The target is a HIT domain-containing protein from an Actinomycetes bacterium.

Target sequence: MLAREGEHVAKGDGFVAIRDINPQADVHLLVLPERHVDTFRDVSAFTPDESSRMLAFIADTARQAGLEDYRVIVNAGAGAGQTVFHLHWHILGWTGGDAPGMVGV

Starting nanobody (VHH), numbered sequentially along the chain: QVQLQESGGGLVQAGGSLRLSCAASGNIDDFFMVGWYRQAPGKERELVAGIIGDVLTNYADSVKGRFTISRDNAKNTVYLQMNSLKPEDTAVYYCAVAPGPTGGSGSGYYYWGQGTQVTVSS

Folding the sequences together gives this model.
């Protein structure tokens, strides 16, 4: 299998959410725009409406996953840890206690 | 380690079609992204089409509606169907895979094939 089959959590409004196959938190989700944008540096390619819908989709995804408190991380560029060059947001939640100071994303 | 072998390139007249194949070997169970990139002379390598997390299929604007990426999990193979080819599609096409968005960094992260030449004559 060339790509691990991802289990999507949500899809709509030009965005998709899936579970990370190597979770670094009790809940670890990824939100990706359907259209290709390499990095966070390139979000100016989105219209204001697309940008607003992206942020809303991230928040709604966390809420639908049952997360009250959570961390949202985006890595911009290889030097900051970005490994797949299609914009993606990490949503990280811890159900049994406080979030750690650092996570390996 | 993962080894990738592209095939299906060649010379074709404008308006024609080609189907590229990428057969994978080695340890491939955990790839987050599979895709096709291309590099024309004097230009940077660019993404052509990708499958991400088995749920998202993405295309460069220049190939939308003409190219289709697909995969056959039983054969460990990724395909690029290229229709309505134009001279500007002339490039070396590379298959690439990436394990995931977590825990990797730098240029050694992707596994790349050797490339297959596609030449589109006018």
């Amino acid at each position: 299998m060339l790509a691990r089959e991802g289990e999507h959590v949500a899809k709509g409004d030009g965005f998709v959410a899936i579970r990370d196959i190597n979770p670094q938190a009790d809940v670890h989700l990824l939100v990706l725009p359907e259209r290709h944008v390499d990095t966070f540096r390139d979000v100016s390619a989105f219209t204001p409406d697309e940008s607003s819908r992206m942020l809303a989709f991230i928040a709604d995804t966390a809420r639908q996953a049952g997360l009250e408190d959570y961390r949202v991380i985006v890595n911009a560029g290889a030097g900051a840890g970005q490994t797949v060059f299609h914009l993606h947001w990490h949503i990280l939640g811890w159900t049994g206690g406080d979030a750690p100071g650092m996570v390996g994303v | 380690q993962v080894q990738l072998q592209e095939s299906g390139g060649g010379l074709v007249q404008a308006g024609g079609s080609l189907r590229l194949s990428c057969a994978a070997s080695g340890n491939i169970d955990d790839f987050f992204m599979v895709g096709w990139y291309r590099q024309a002379p004097g230009k940077e390598r660019e993404l052509v089409a990708g499958i991400i997390g088995d749920v998202l299929t993405n295309y460069a604007d220049s190939v939308k509606g003409r190219f289709t990426i697909s995969r056959d999990n039983a054969k460990n193979t990724v395909y690029l169907q290229m229709n309505s080819l134009k001279p500007e599609d002339t490039a070396v096409y590379y298959c690439a895979v990436a394990p995931g968005p977590t825990g990797g960094s730098g240029s050694g992260y992707y596994y790349w094939g050797q490339g297959t030449q596609v030449t589109v004559s006018s």

All structures and outcomes here are computed predictions, and none has been checked by experiment.

## Round 1: D29->T

The binder's D29, in CDR1, only grazes the target's M1 and R4. Replacing it leaves predicted binding essentially unchanged, so the starting design stays. T29 makes no lasting contact, and the binder's F31 loses touch with the target's L2. Position 29 seems to contribute little.

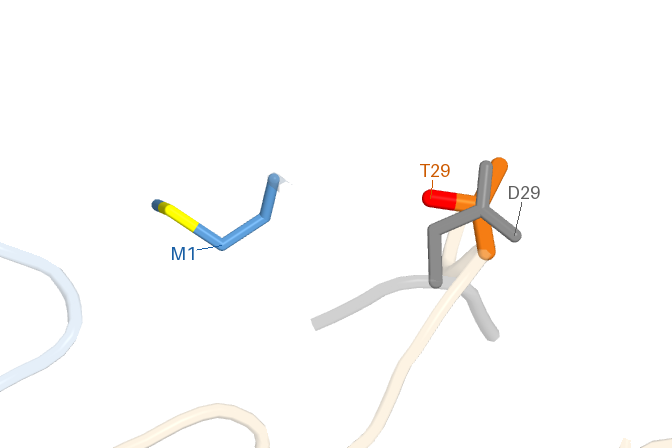
D29->T beside the target's M1, with the old side chain in gray, the new one in orange and the target in blue. Each close-up shows one of several predicted models, with close polar atoms joined by dashes; the description keeps to bonds found in a majority of the models.

## Round 2: N58->F

In CDR2, N58 forms a hydrogen bond with the target's H86. The replacement is predicted to strengthen binding greatly and is carried forward. F58 lies against both H36 and H86 of the target. Histidine rings offer flat faces as well as polar edges, and covering them with a nonpolar ring is probably worth more than the lost hydrogen bond.

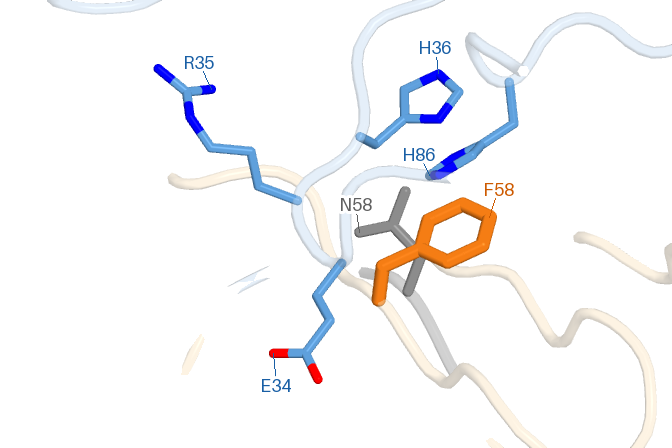
N58->F with the target's E34, R35, H36 and H86.

## Round 3: F58->Q

The binder's new F58 rests against the target's H36 and H86. With glutamine there, computed binding goes down sharply, and F58 is kept. The binder can no longer be placed reliably, so no new contacts can be described. Like the original asparagine, this polar amide is presumably a poor substitute for the phenyl ring.

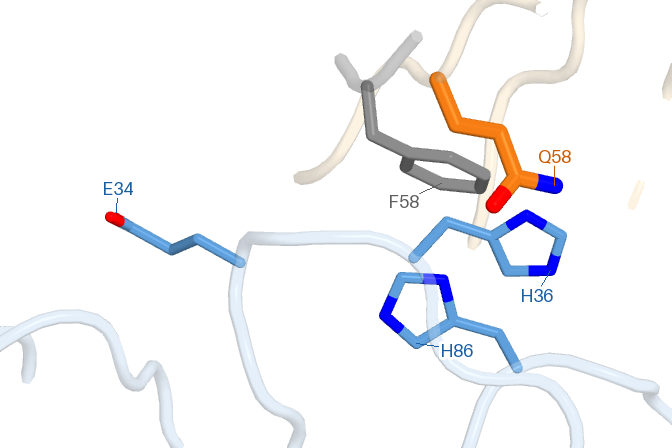
F58->Q with the target's E34, H36 and H86.

## Round 4: G100->L

G100, in CDR3, hydrogen-bonds through its backbone to the target's T83. The predicted effect is negative, and glycine stays. L100 reaches the target's L2, I21 and N22, but the backbone bond disappears and the binder's P101 loses contact with the target's V84. The added bulk may pull the loop away from the T83–V84 stretch.

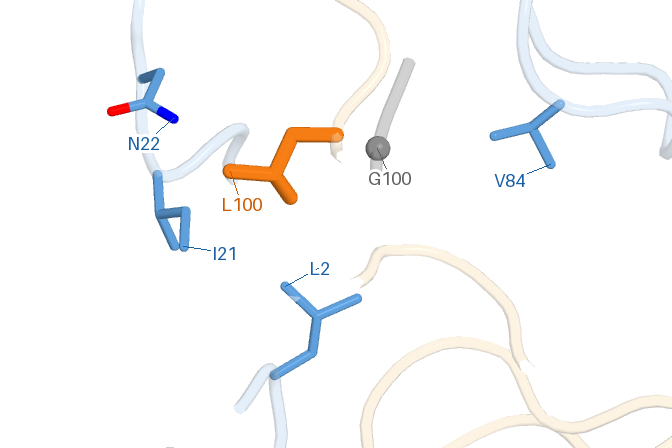
G100->L with the target's L2, I21, N22 and V84.

## Round 5: F58->Y

This replacement adds a hydroxyl to the CDR2 ring that contacts the target's H36 and H86. It is predicted to destabilize the complex severely and is dropped. No dependable binding geometry emerges, so contacts cannot explain the result. Aromaticity alone appears insufficient: the hydroxyl may lack room, or be buried without a partner.

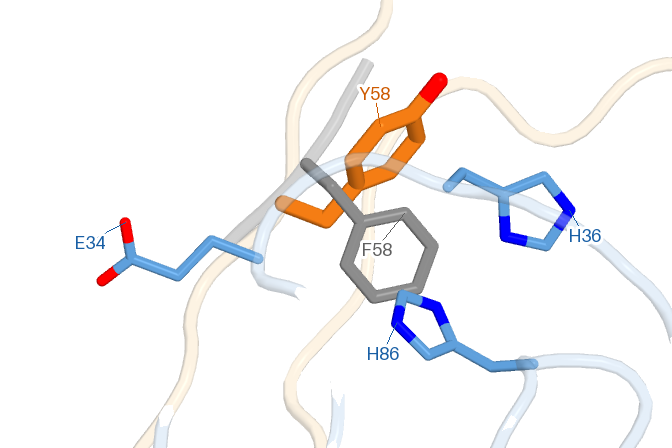
F58->Y with the target's E34, H36 and H86.

## Round 6: G53->E

G53, in CDR2, just brushes the target's A3 and R4. The variant is a better predicted binder and becomes the best design so far. E53 forms a salt bridge with the target's R4, and the binder's Y110 gains contact with the target's V84. The likely benefit is a negative charge within reach of the arginine, where glycine had no side chain to offer.

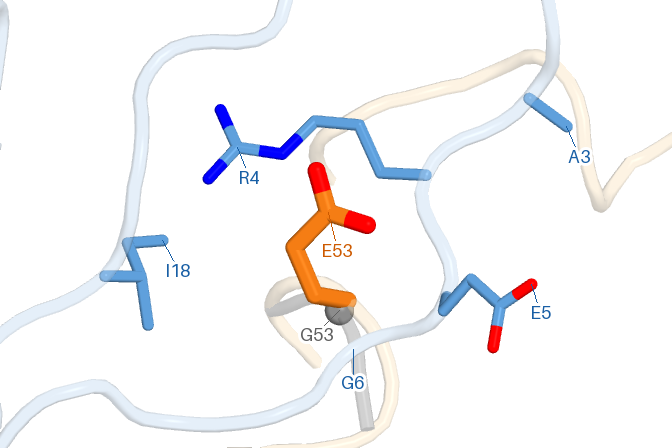
G53->E with the target's A3, R4, E5, G6 and I18.

## Round 7: T102->S

In CDR3, T102 hydrogen-bonds to the target's D20 and, through its backbone, to N22, while lying against N22, Q24 and H28. Computed binding holds level, and threonine stays. S102 retains only the bond to D20. However, the binder's P101 now meets the target's H90, and its G103 pairs backbone to backbone with the target's G104. These gains may offset the losses.

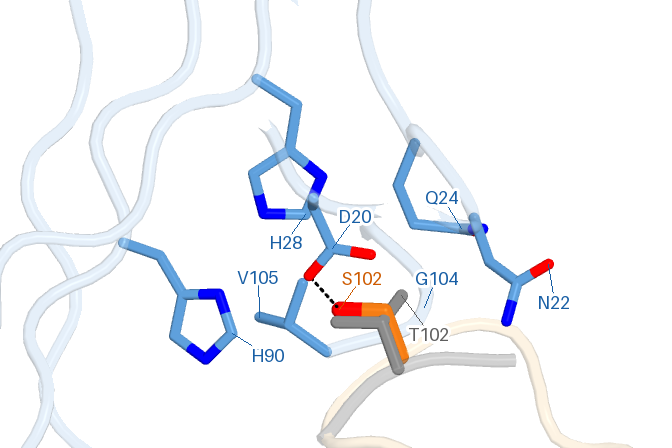
T102->S with the target's D20, N22, Q24, H28, H90, G104 and V105.

## Round 8: L56->H

L56, in CDR2, nestles against the target's L32, E34 and H86. Histidine makes a far poorer predicted binder and is not adopted. Its placement on the target is too uncertain to read contacts from. A rigid, polar ring plausibly fits badly where leucine supplied a branched hydrocarbon surface.

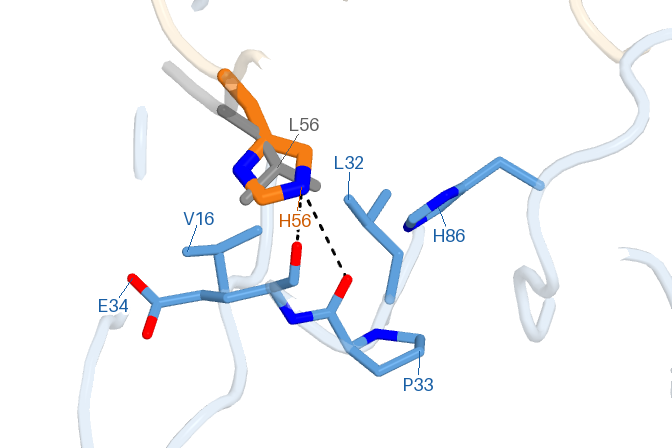
L56->H with the target's V16, L32, P33, E34 and H86.

## Round 9: M33->F/V55->L/G108->P

M33 in CDR1 contacts the target's V84, V55 in CDR2 contacts its G6, V16 and I18, and G108 in CDR3 has no regular partner. Together the replacements are predicted to weaken binding, and none is kept.

F33 still meets the target's V84, L55 trades V16 for E7 and H8, and P108 skims A78, Q82 and T83. CDR1 gains contacts with the target's L2 and R4, but the binder's P101, T102 and Y110 let go of the target's V84, N22 and F85, respectively. A loosened CDR3 may be the cost, though no single replacement can be blamed.

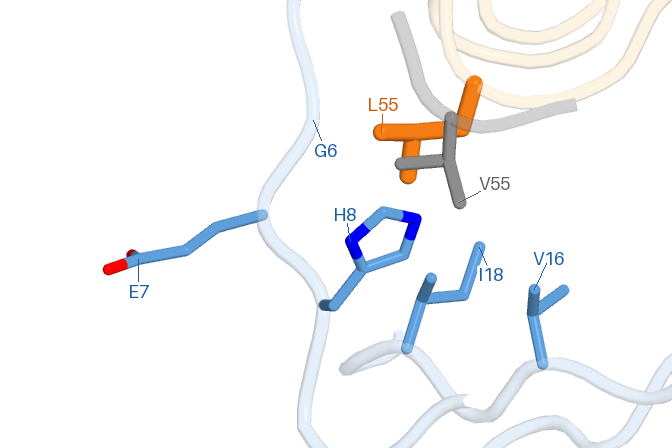
V55->L with the target's G6, E7, H8, V16 and I18.

## Round 10: F32->Y/D54->S/L56->V

F32 in CDR1 sits against the target's hydrophobic I18, L30 and V84. In CDR2, D54 grazes the target's E5 and G6, and L56 contacts its L32, E34 and H86. Computed binding goes down, so the set is discarded.

The binder settles differently. Y32 keeps the target's V84 but turns to I21 and N22, hydrogen-bonding to the latter. S54 has no lasting partner, and V56 reaches only the target's I18. The binder's E53 approaches the like-charged target D20, while G100 and P101 lose their hold on the target's T83, L30 and V84. Disrupted packing and charge repulsion could both contribute, and the replacements cannot be judged separately.

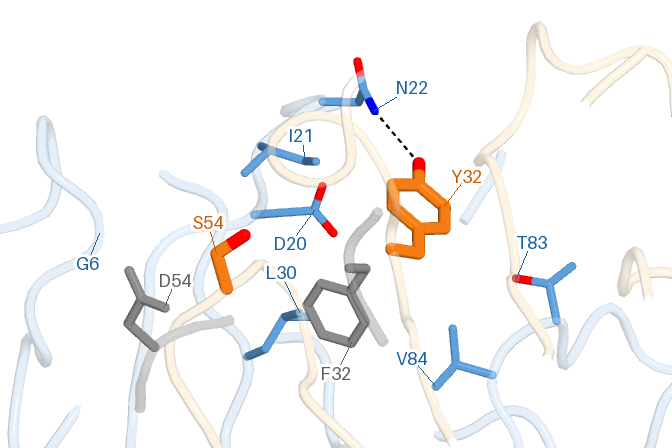
F32->Y/D54->S with the target's G6, D20, I21, N22, L30, T83 and V84.

## Round 11: Y59->H/T102->Q/G108->N

The binder's Y59, in CDR2, lightly touches the target's H36. In CDR3, T102 engages the target's D20, N22, Q24 and H28, while G108 is largely free. The predicted effect is strongly negative, and the best design so far stands.

H59 and N108 find no stable partners, and Q102 merely rests against the target's N22. The binder's P101 also loses the target's V84 and H88, and Y110 loses F85. A weaker CDR3 grip is the likely cause, though it cannot be traced to one replacement.

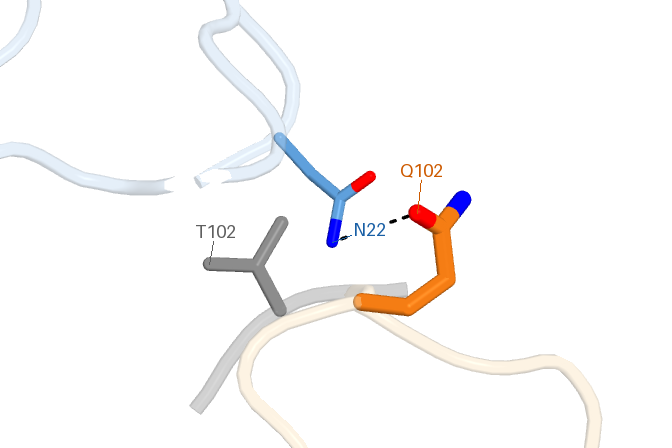
T102->Q near the target's N22, with the old binder superimposed on the new pose.

## Round 12: T57->I

T57, in CDR2, makes only glancing contact with the target's E34. The predicted effect is neutral, and threonine remains. I57 does not engage the target, which probably leaves its extra hydrophobic surface unused. New contacts from the binder's A24 and F31 to the target's L2, and from F31 to the target's R4 backbone, bring no net gain.

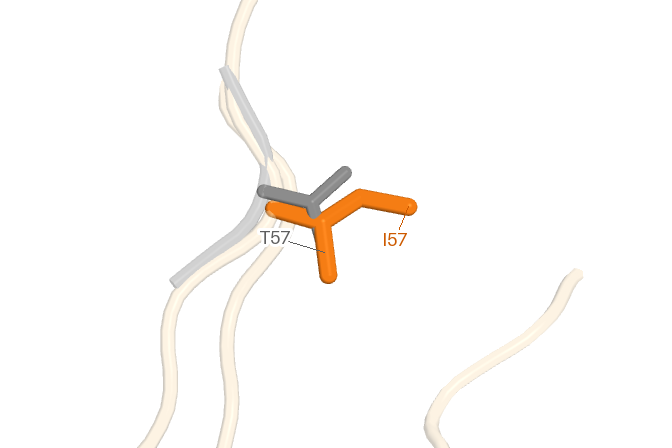
T57->I, with no target residue near enough to be drawn.

## Round 13: L56->N

This round returns to the binder's L56, which touches the target's L32, E34 and H86. Asparagine is predicted to weaken binding drastically, so leucine stays. N56 contacts the target's V16, L32 and E34 and hydrogen-bonds to the E34 backbone, but loses H86. The binder's V55 picks up the target's H8. Taken with the histidine result, this suggests that position 56 needs nonpolar packing that a hydrogen bond cannot replace.

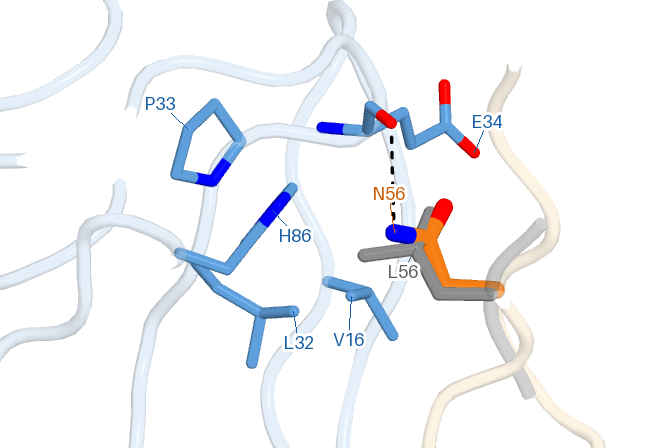
L56->N with the target's V16, L32, P33, E34 and H86.

## Round 14: T57->F

An aromatic ring replaces the binder's T57, which sits just within reach of the target's E34. The variant is neither a better nor a poorer predicted binder and is not kept. F57 likewise only skims E34. With threonine, isoleucine and phenylalanine performing alike, this side chain probably lies outside the working interface.

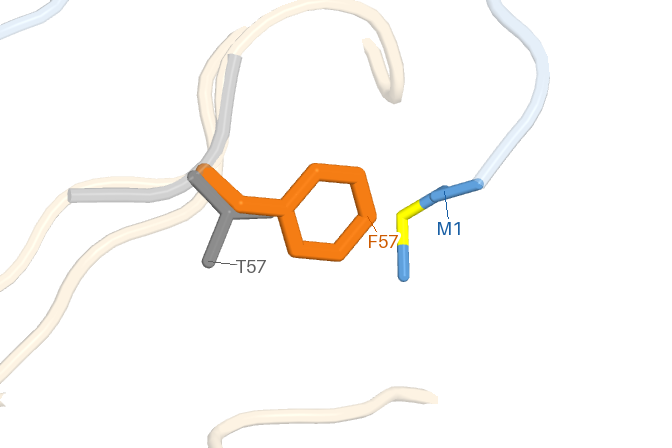
T57->F with the target's M1.

## Round 15: T102->D/G103->T/S107->R

All these positions are in CDR3. T102 engages the target's D20, N22, Q24 and H28, G103 brushes its G104, and S107 has no consistent contact. The combination is predicted to stabilize the complex and becomes the best design so far.

The binder repositions. D102 hydrogen-bonds to the target's N75, H88 and H90 and lies against H88 and V105. T103 bonds to the target's G81 backbone, and R107 rests on its N22. The binder's P101 now pairs with the backbone of the target's T83 and V84, and G108 also bonds to T83. In exchange, F32 loses the target's I18, G100 loses T83, and P101 loses L30.

A carboxylate suits the hydrogen-bond donors of asparagine and histidine, and backbone pairing may secure the loop. The gain belongs to the set, since none of these replacements is tested alone.

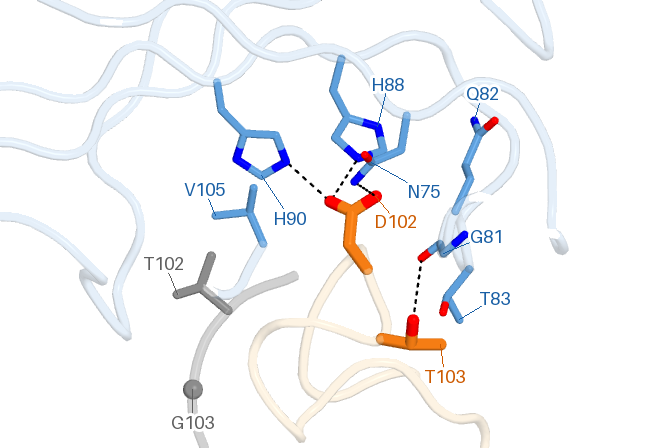
T102->D/G103->T with the target's N75, G81, Q82, T83, H88, H90 and V105, the old binder being superimposed on the new pose.

## Round 16: P99->F/G108->M/Y110->I

Within CDR3, P99 has no regular partner, G108 bonds through its backbone to the target's T83, and Y110 lies against T83 and hydrogen-bonds to its backbone. Computed binding goes down steeply, and the set is rejected.

F99 grazes the target's I21 and N22, M108 disengages, and I110 touches T83 without the hydrogen bond. The binder's T103 gains a bond to T83, but in CDR2, I52 loses the target's L32 and H86, and E53 loses I18. Together the replacements seem to unsettle both loops.

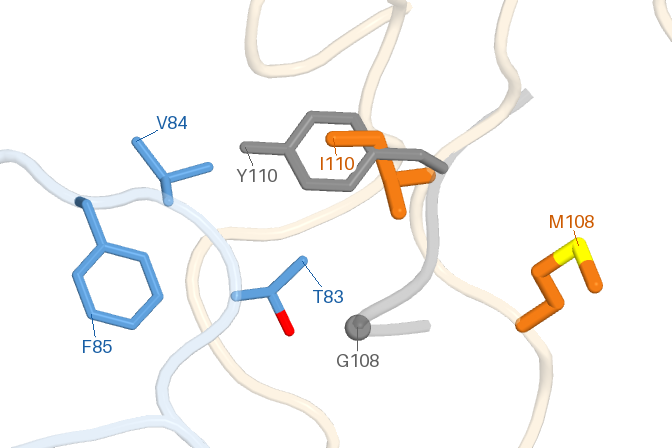
G108->M/Y110->I with the target's T83, V84 and F85.

## Round 17: A98->V

A98, at the base of CDR3, is in faint contact with the target's V84. No real change in binding is predicted, and alanine stays. V98 sits more snugly against V84, and the binder's V55 gains the target's E7. There appears to be room for a slightly larger side chain, but little reward for filling it.

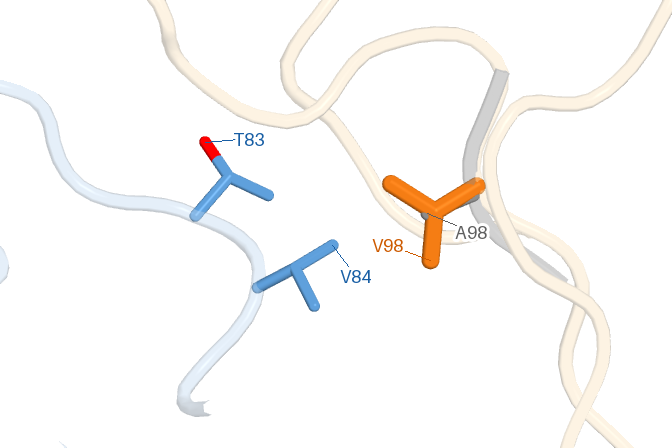
A98->V with the target's T83 and V84.

## Round 18: F32->M

In the best design so far, CDR1's F32 lies against the target's L30 and V84. Methionine gives a much poorer predicted binder and is dropped. M32 spreads over the target's I18, D20, I21 and L30 but leaves V84. The binder's P101 regains the target's L30, while Y110 loses its bond to the T83 backbone. A flexible chain may be unable to brace this region as the phenyl ring does, despite its wider reach.

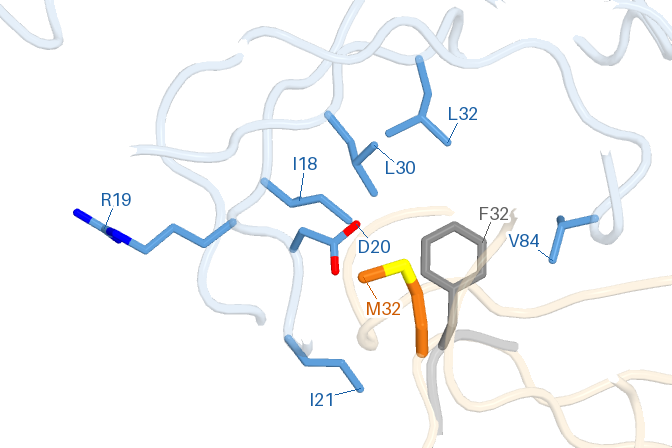
F32->M with the target's I18, R19, D20, I21, L30, L32 and V84.

## Round 19: D30->V

D30, in CDR1, now only brushes the target's I21. The replacement is predicted to destabilize the complex, so aspartate is retained. V30 grazes the target's R4 and I21. In CDR2, V55 meets the target's G6, and D54 comes up against the like-charged target E5. That repulsion, or the loss of negative charge near R4, may matter, but the contacts at position 30 explain little.

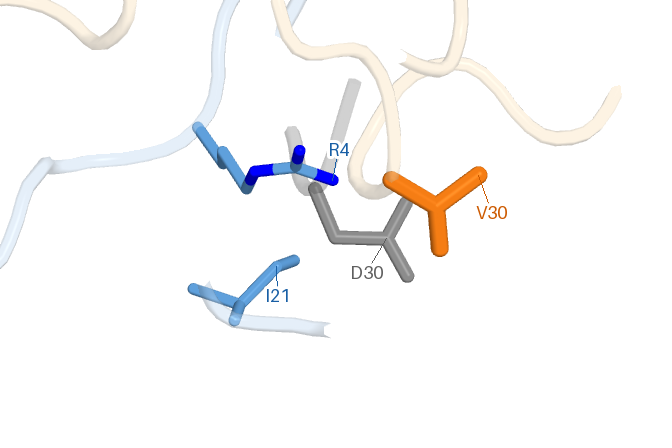
D30->V with the target's R4 and I21.

## The best design and what the target wants

The best design overall comes from round 15 and carries G53->E/N58->F/T102->D/G103->T/S107->R. It is a far better predicted binder than the start, and its interface is modelled with confidence.

Final sequence: QVQLQESGGGLVQAGGSLRLSCAASGNIDDFFMVGWYRQAPGKERELVAGIIEDVLTFYADSVKGRFTISRDNAKNTVYLQMNSLKPEDTAVYYCAVAPGPDTGSGRGYYYWGQGTQVTVSS

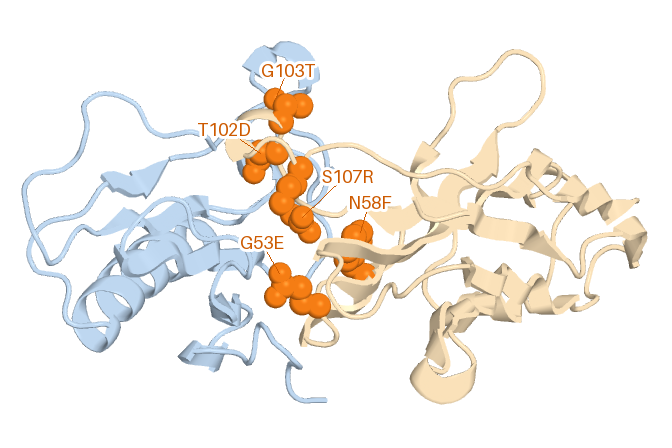
The final complex, with the target in pale blue, the binder in pale orange and the side chains that differ from the start as orange spheres.

The predictions favor a nonpolar core built from CDR1 and CDR2. The binder's F58 covers the target's H36 and H86, L56 meets its L32, E34 and H86, and F32 sits on its L30 and V84. Phenylalanine at 32 and 58 and leucine at 56 outperform every alternative tried. The binder's M33, L47, I52 and V55 extend this surface.

They also favor an acidic side chain near the target's R4. E53 supplies the salt bridge when first introduced, but in the final model D54 does so, and E53 lies against the target's I18.

In CDR3, the favored arrangement is polar and relies heavily on the backbone. The binder's P101, T103, G108 and Y110 hydrogen-bond along the target's G81–V84 stretch, D102 engages its N75, H88 and H90, and R107 rests on its N22. This arrangement is supported as a whole rather than residue by residue.

The predictions argue against polar side chains at binder position 56, an amide or tyrosine at 58, methionine at 32, valine at 30 and, in the earlier pose where it is tested, leucine at 100. Changes that loosen CDR3 from the target's T83 and V84, or bring acidic residues against its E5 or D20, tend to accompany weaker computed binding. The replacements tried at binder positions 29, 57 and 98 make little predicted difference.